Substitutions in an antibody Fv against a Marinobacter transcriptional regulator

The target is a Cro/Cl family transcriptional regulator from Marinobacter.

Target sequence: MHLDTIFEKLKAHPNIKTKRKVAEICGISPPALNYWKRVPSEHCIELERASDGAVTRYEMRPDVFGVAPDHSKEHSVA

Starting Fv, with its heavy (H:) and light (L:) chains each numbered sequentially: VH: EVQLVQSGAEVKKPGSSVKVSCKASGGTFRKLIISWVRQAPGQGLEWMGAIVLLFDTLNYAQKFQGRVTITADESTSTAYMELSSLRSEDTAVYYCARFDLTGNSQYYWGQGTLVTVSS VL: NFMLTQPHSVSESPGKTVTISCTRSSGSIEDEDVQWYQQRPGSAPTTVIYEDDKRPSGVPDRFSGSIDSSSNSASLTISGLKTEDEADYYCQSSDTSSGSVIFGGGTKLTVL

Predicted structure:
Amino acid sequence: MHLDTIFEKLKAHPNIKTKRKVAEICGISPPALNYWKRVPSEHCIELERASDGAVTRYEMRPDVFGVAPDHSKEHSVA
Amino acid sequence: EVQLVQSGAEVKKPGSSVKVSCKASGGTFRKLIISWVRQAPGQGLEWMGAIVLLFDTLNYAQKFQGRVTITADESTSTAYMELSSLRSEDTAVYYCARFDLTGNSQYYWGQGTLVTVSS
Amino acid sequence: NFMLTQPHSVSESPGKTVTISCTRSSGSIEDEDVQWYQQRPGSAPTTVIYEDDKRPSGVPDRFSGSIDSSSNSASLTISGLKTEDEADYYCQSSDTSSGSVIFGGGTKLTVL
């Protein structure tokens, strides 16, 4: 998923709304976001949680997390 | 302590190039965003571009694309801005400015470098 | 890129309050943080407001920043004006789509 699309989805979410909130969630300064080429993999899980899954780690970094798992496997593994 | 120290004033002829240095202290250099901003006499601030080593990011303002080259040397904690094909309208004070990716969004500014382009 | 428009100059008497506007031409002022810089003649700029309304350590609390979404603008307000506040003031934001830093045209504050 393209970085601009990811930010549009995050900013549309009522619990996020702004890039400042994205930066707060990630523990970085807000201007740093303007220099991302892609979402750093270390922030993907937290952004997925903050967006209630509206943007998933698989959409942000498929190169790191691979393909989203099948929903038929939603029960806890451990 | 945060400090940006720039190279000294330069006088250049039209058509030549200038390379201004900016030595940063304080913080971890590769985690800094280094921006270059110029100010012509009596004019406002004009962003030229920025470099971030951690993200391997190099952004140029469209106006300067093709004439500006921004580089950095991590071993000396020094960023550079080179402007080529100089014209008289390039006469300005050139600033570097920085902030830390992991700190507050507060820019710290170098002292400025006057570049005068005259025949 | 969008533009940030500031008044060219403002003036007010010592002890009074002045507000400097910064209007964004396209997209929302809320999309990106707004910074404010003070520049005295012959000096480098210094930050007086960051992240819309936050003051760096050492900046007096008579400096405040605000956002007005309805007018798509940011404002710098300086109360209790002192002669030392006479300077140029710049707002700044970012354009994520181009990776650019955008400065306002600057406002000359005169304290008469």
């Amino acid at each position: 998923m393209h970085l601009d699309t990811i930010f549009e989805k995050l900013k549309a979410h009522p619990n996020i709304k702004t890039k400042r909130k994205v930066a707060e969630i990630c523990g970085i300064s807000p201007p740093a976001l303007n220099y991302w080429k892609r979402v750093p993999s270390e922030h993907c899980i937290e952004l997925e949680r903050a967006s209630d899954g509206a943007v998933t780690r698989y959409e942000m970094r498929p190169d790191v997390f691979g393909v989203a798992p099948d929903h038929s496997k939603e029960h806890s593994v451990a | 302590e945060v400090q940006l120290v720039q190279s000294g004033a330069e006088v250049k002829k039209p058509g030549s190039s200038v390379k201004v240095s900016c030595k940063a202290s304080g913080g971890t250099f590769r985690k800094l965003i280094i921006s270059w901003v110029r100010q012509a006499p009596g004019q406002g601030l004009e962003w030229m571009g920025a470099i971030v080593l951690l993200f391997d990011t190099l952004n140029y303002a469209q106006k300067f694309q093709g004439r500006v080259t921004i580089t950095a040397d991590e071993s000396t904690s020094t960023a550079y801005m080179e402007l080529s094909s100089l014209r008289s309208e390039d006469t300005a004070v050139y600033y570097c400015a920085r902030f830390d990716l992991t700190g507050n969004s507060q820019y710290y500014w170098g002292q400025g470098t006057l570049v005068t382009v005259s025949s | 890129n969008f533009m940030l428009t500031q008044p060219h100059s403002v003036s007010e008497s010592p002890g009074k309050t002045v507000t400097i506007s910064c209007t964004r031409s396209s997209g929302s002022i809320e999309d990106e943080d707004v910074q404010w810089y003070q520049q005295r003649p012959g000096s480098a700029p210094t930050t007086v407001i960051y992240e819309d309304d936050k003051r760096p350590s050492g900046v007096p609390d008579r400096f405040s920043g605000s956002i007005d979404s309805s007018s798509n603008s940011a404002s710098l307000t300086i109360s209790g004006l002192k002669t030392e506040d006479e300077a140029d003031y710049y707002c700044q934001s970012s354009d994520t789509s181009s990776g650019s830093v955008i400065f306002g045209g600057g406002t000359k504050l005169t304290v008469l």

All structures and outcomes here are computed predictions, and none comes from an experiment.

Round 1 makes H:Phe55→Tyr in CDR-H2. The starting Fv cannot be placed reliably on the target, so the phenylalanine's contacts are unknown. The substitution appears to leave predicted affinity far higher, and this variant becomes the template, the best design so far and the base for further changes. The tyrosine rests against target Tyr35, Trp36 and Pro40 and hydrogen-bonds to Trp36. Its added hydroxyl probably helps fix the ring in place.

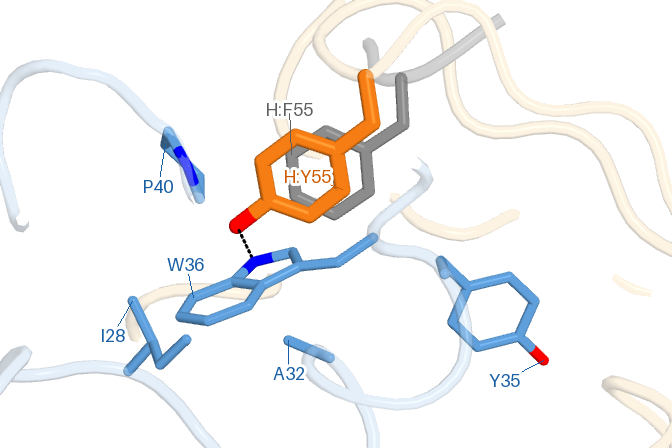
H:Phe55→Tyr near target Tyr35, Trp36 and Pro40, with the old side chain gray, the new one orange and target residues blue. Only one of the repeated predictions is pictured each time, with dashes for its possible hydrogen bonds; the discussion ignores those that don't recur across predictions.

Round 2 tries L:Asp33→Leu in CDR-L1, where the aspartate forms a salt bridge with target Arg20 and touches Pro30. Predicted engagement is essentially unchanged, and the template stays. Leucine lies against both target residues, so nonpolar contact may make up for the lost charge pair. Elsewhere, polar links to target Lys37 and Asn34 drop out.

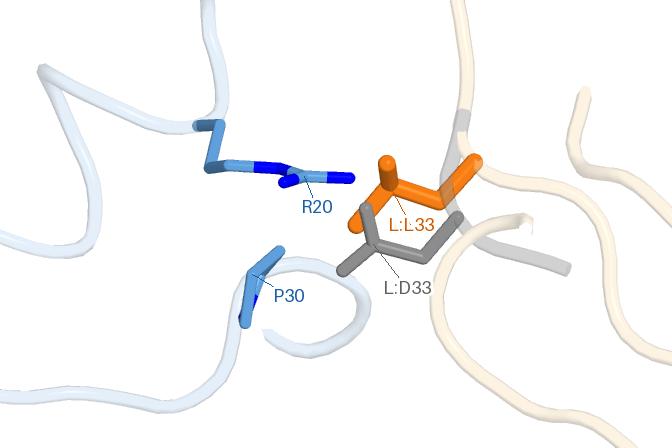
L:Asp33→Leu beside target Arg20 and Pro30.

Round 3 makes H:Val52→Leu in CDR-H2, where valine sits against target Tyr35. This variant is predicted to bind more loosely and is set aside. Leucine still meets Tyr35, and H:Asn59 and H:Leu101 even gain contacts, so the contacts do not explain the loss. The longer side chain may simply fit less comfortably.

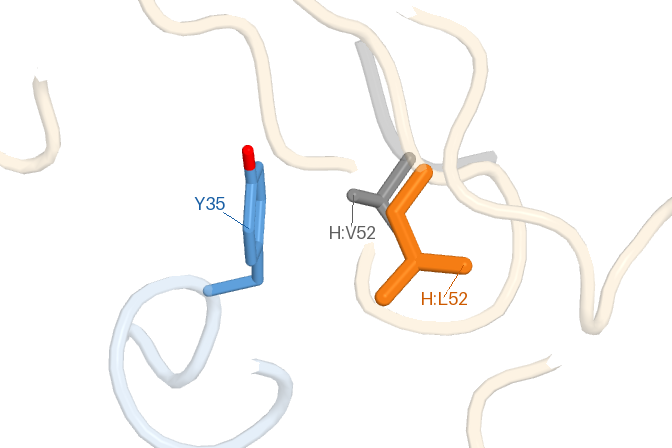
H:Val52→Leu beside target Tyr35.

Round 4 tests L:Asp33→Tyr, again replacing the partner of target Arg20 and Pro30. The calculations indicate a roughly neutral effect on complex formation, so the template is kept. The ring touches both residues, while L:Thr96 loses its hydrogen bonds to target Lys19 and Asn34. As with leucine, the salt bridge looks replaceable, but a larger side chain brings no net gain.

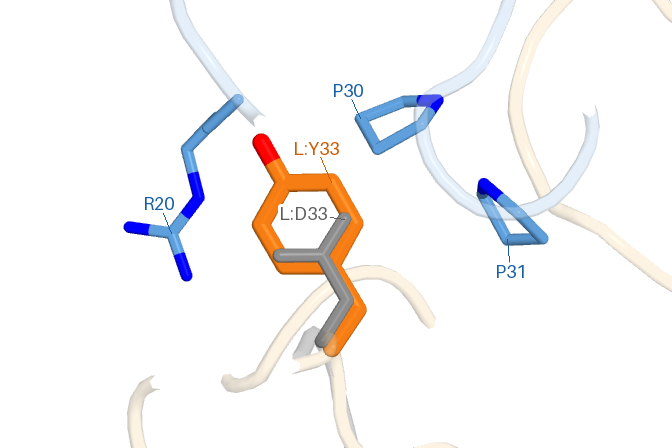
L:Asp33→Tyr with target Arg20, Pro30 and Pro31.

Round 5 pairs H:Asp56→Leu in CDR-H2 with H:Leu101→Ile in CDR-H3. The aspartate holds target Lys37 through a salt bridge and a backbone hydrogen bond, while H:Leu101 bonds through its backbone to target Ser29 and touches Ala32. In sum, the prediction is a neutral change, and neither is kept. H:Leu56 has no lasting target contact, whereas H:Ile101 retains its predecessor's contacts and adds target Ile28. A loss and a gain may cancel, or both may matter little.

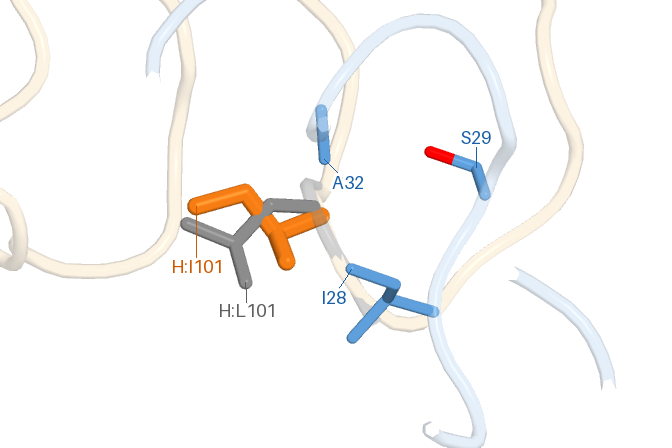
H:Leu101→Ile with target Ile28, Ser29 and Ala32.

Round 6 makes L:Asp33→Val at the position facing target Arg20 and Pro30. Modelled affinity comes out higher, and this becomes the template. Valine gives up Arg20 and lies against target Pro30 and Pro31. New contacts elsewhere include a salt bridge from L:Asp31 to target Lys11. Since leucine and tyrosine bring no gain, the likely advantage is a compact, branched shape that suits the two proline rings, rather than removal of the charge alone.

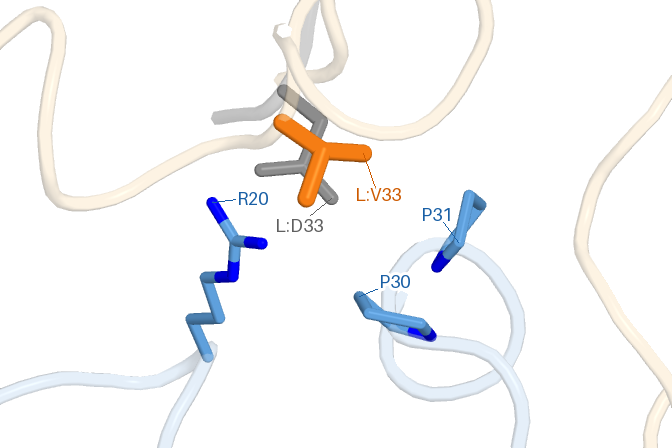
L:Asp33→Val with target Arg20, Pro30 and Pro31.

Round 7 tries H:Asp56→Trp, replacing the aspartate paired with target Lys37. The outcome for predicted engagement is a loss, and the aspartate stays. Tryptophan forfeits both links to Lys37 and finds no stable partner. Leucine also loses them in round 5 without a net penalty, so either tryptophan's bulk adds a cost or H:Ile101 compensates in that pair.

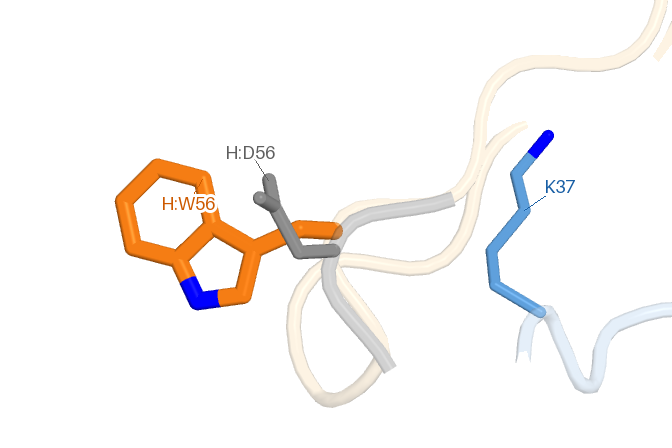
H:Asp56→Trp near target Lys37.

Round 8 makes H:Asp100→Pro in CDR-H3, where the aspartate only grazes target Ser29. The variant is expected to bind much like the template and is not adopted. Proline makes a backbone hydrogen bond to Ser29, while nearby binder residues gain or lose contact with target Ala32 and lose some with Pro31. These shifts seem to balance.

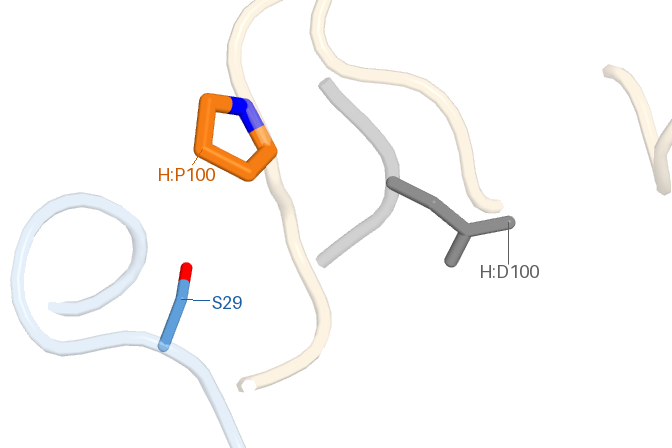
H:Asp100→Pro beside target Ser29.

Round 9 tests H:Tyr55→Met, replacing the ring that meets target Tyr35, Trp36 and Pro40. The calculations indicate that this disfavors complex formation, so tyrosine remains. Methionine still touches the two aromatic residues but loses Pro40 and the hydrogen bond to Trp36, and L:Asp31 loses its salt bridge to target Lys19. A flexible nonpolar chain apparently does only part of the tyrosine's job.

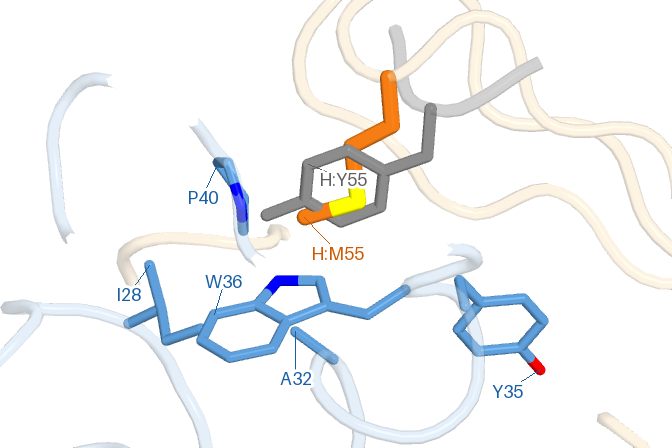
H:Tyr55→Met among target Tyr35, Trp36 and Pro40.

Round 10 makes L:Glu51→Tyr in CDR-L2, where glutamate leans on target Pro30. The computed result is a neutral change, and the template stands. Tyrosine keeps Pro30, reaches target Pro31 and adds a backbone hydrogen bond to Arg20. However, H:Phe99, H:Ser105 and L:Asp31 give up some packing, which may offset those gains.

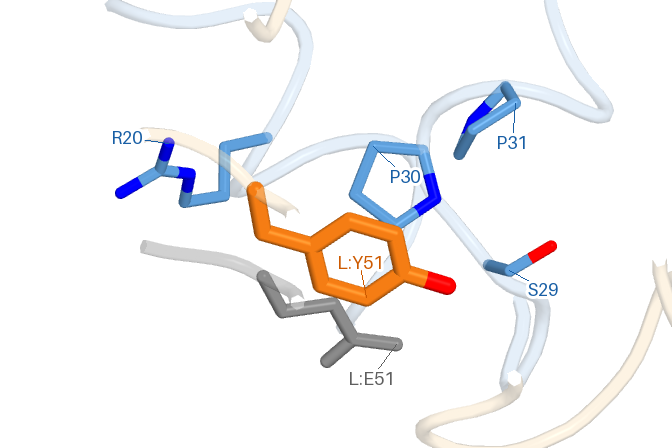
L:Glu51→Tyr with target Arg20, Ser29, Pro30 and Pro31.

Round 11 combines H:Gly103→Pro in CDR-H3 with L:Ser94→Tyr in CDR-L3. The glycine hardly reaches target Ser29, and the serine touches target Asn34. Together they appear to raise predicted affinity, and both enter the template. Proline settles against target Gly27 and Ile28, while tyrosine spans target Pro31, Asn34 and Tyr35. Both cover more surface, and proline may also stiffen its loop, but neither can be credited separately.

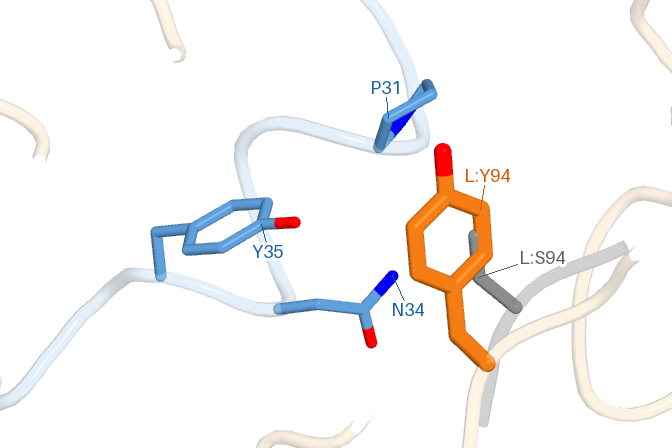
L:Ser94→Tyr with target Pro31, Asn34 and Tyr35.

Round 12 tries H:Tyr55→Ile, where the tyrosine now touches target Ala32 as well as Tyr35, Trp36 and Pro40. The outcome is a large loss in predicted engagement, and the template is retained. Isoleucine reaches only Tyr35 and Trp36 and makes no hydrogen bond. It is probably too short to span this patch, and it has no polar tip.

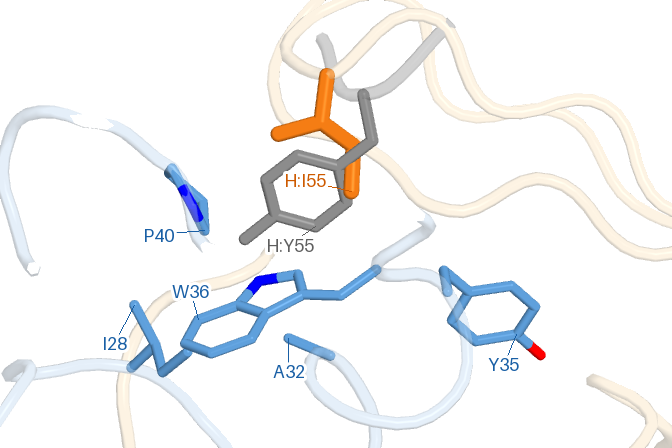
H:Tyr55→Ile among target Ala32, Tyr35, Trp36 and Pro40.

Round 13 makes L:Thr96→Asp in CDR-L3, where threonine only brushes target Lys19 and Asn34 in this template. The variant is predicted to bind about as tightly as before and is not kept. Aspartate forms a salt bridge with Lys19, but the cost of stripping water from the two charges may cancel their attraction.

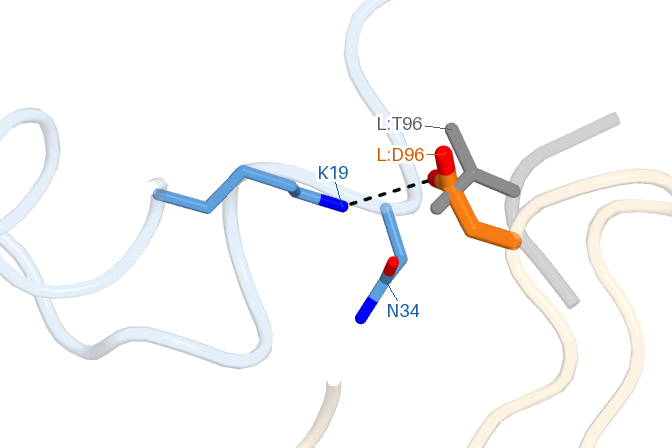
L:Thr96→Asp near target Lys19 and Asn34.

Round 14 tests H:Phe99→Leu in CDR-H3, where the ring rests on target Pro31. The calculations indicate that this favors complex formation, and it joins the template. Leucine touches the same proline and no other contact changes, so the contacts offer no explanation. A smaller side chain may relieve crowding.

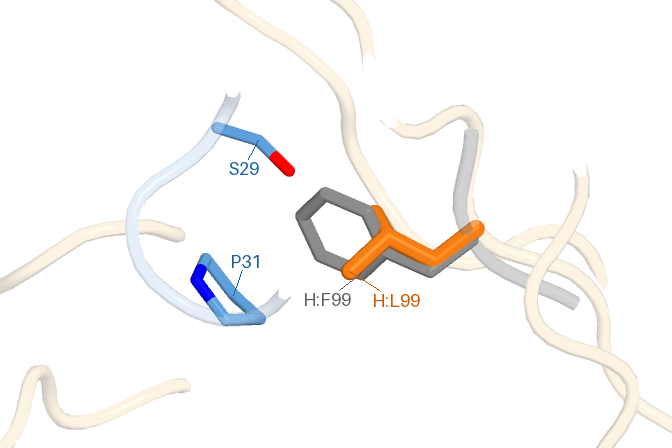
H:Phe99→Leu with target Ser29 and Pro31.

Round 15 pairs H:Tyr55→Arg with H:Thr57→Arg in CDR-H2. The tyrosine covers target Ala32, Tyr35, Trp36 and Pro40, while the threonine touches target Tyr35 and Lys37 and hydrogen-bonds to the Tyr35 backbone. The prediction is a large setback, and neither is kept. H:Arg55 gains a salt bridge to target Glu42 but retains only Pro40 of the former partners. H:Arg57 keeps its packing without the hydrogen bond, and light-chain contacts with target Asn34 are lost. Removing the tyrosine plausibly explains much of this, given rounds 9 and 12, though the two effects are not separated.

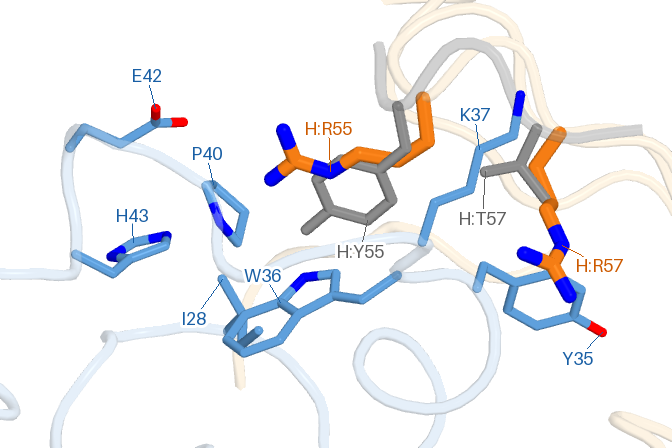
H:Tyr55→Arg and H:Thr57→Arg with target Tyr35, Trp36, Lys37, Pro40 and Glu42.

The best design in the series is the round 14 template, carrying H:Phe55→Tyr, H:Phe99→Leu, H:Gly103→Pro, L:Asp33→Val and L:Ser94→Tyr. It ranks far above the start in predicted binding, and its interface is modelled with confidence.

Its sequence: VH: EVQLVQSGAEVKKPGSSVKVSCKASGGTFRKLIISWVRQAPGQGLEWMGAIVLLYDTLNYAQKFQGRVTITADESTSTAYMELSSLRSEDTAVYYCARLDLTPNSQYYWGQGTLVTVSS VL: NFMLTQPHSVSESPGKTVTISCTRSSGSIEDEVVQWYQQRPGSAPTTVIYEDDKRPSGVPDRFSGSIDSSSNSASLTISGLKTEDEADYYCQSYDTSSGSVIFGGGTKLTVL

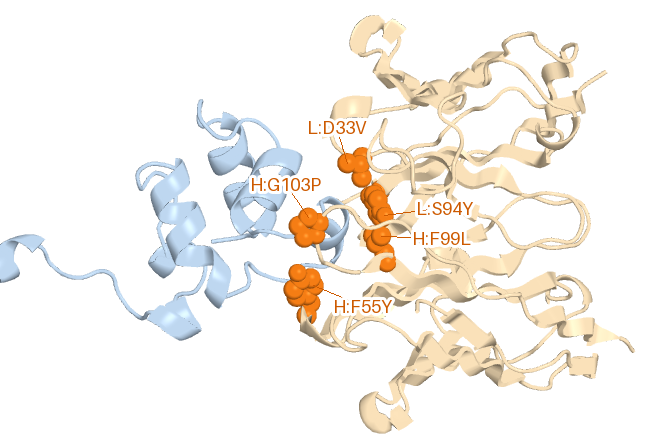
The whole final complex, with the target pale blue, the binder pale orange and side chains that differ from the start as orange spheres.

Against this target, the predictions favor above all a tyrosine at H:55, whose ring covers target Ala32, Tyr35, Trp36 and Pro40 and which hydrogen-bonds to Trp36. Phenylalanine, methionine and isoleucine all fall short there. Target Tyr35 is further enclosed by H:Ile33, H:Ala50, H:Val52 and H:Thr57. Around target Pro30 and Pro31, the predictions prefer modest aliphatic side chains, valine at L:33 and leucine at H:99. They also favor H:Pro103 and L:Tyr94 as a pair, covering target Gly27, Ile28, Pro31 and Asn34, while the CDR-H3 backbone bonds to target Ser29.

Acidic L:Glu32 and L:Asp52 meet target Lys19 and Arg20 in the final model, but an extra salt bridge or a longer list of contacts does not by itself improve predicted binding. The predictions argue against leucine at H:52, tryptophan at H:56 and paired arginines at H:55 and H:57, and they favor side chains sized to fit the target's prolines and aromatic rings.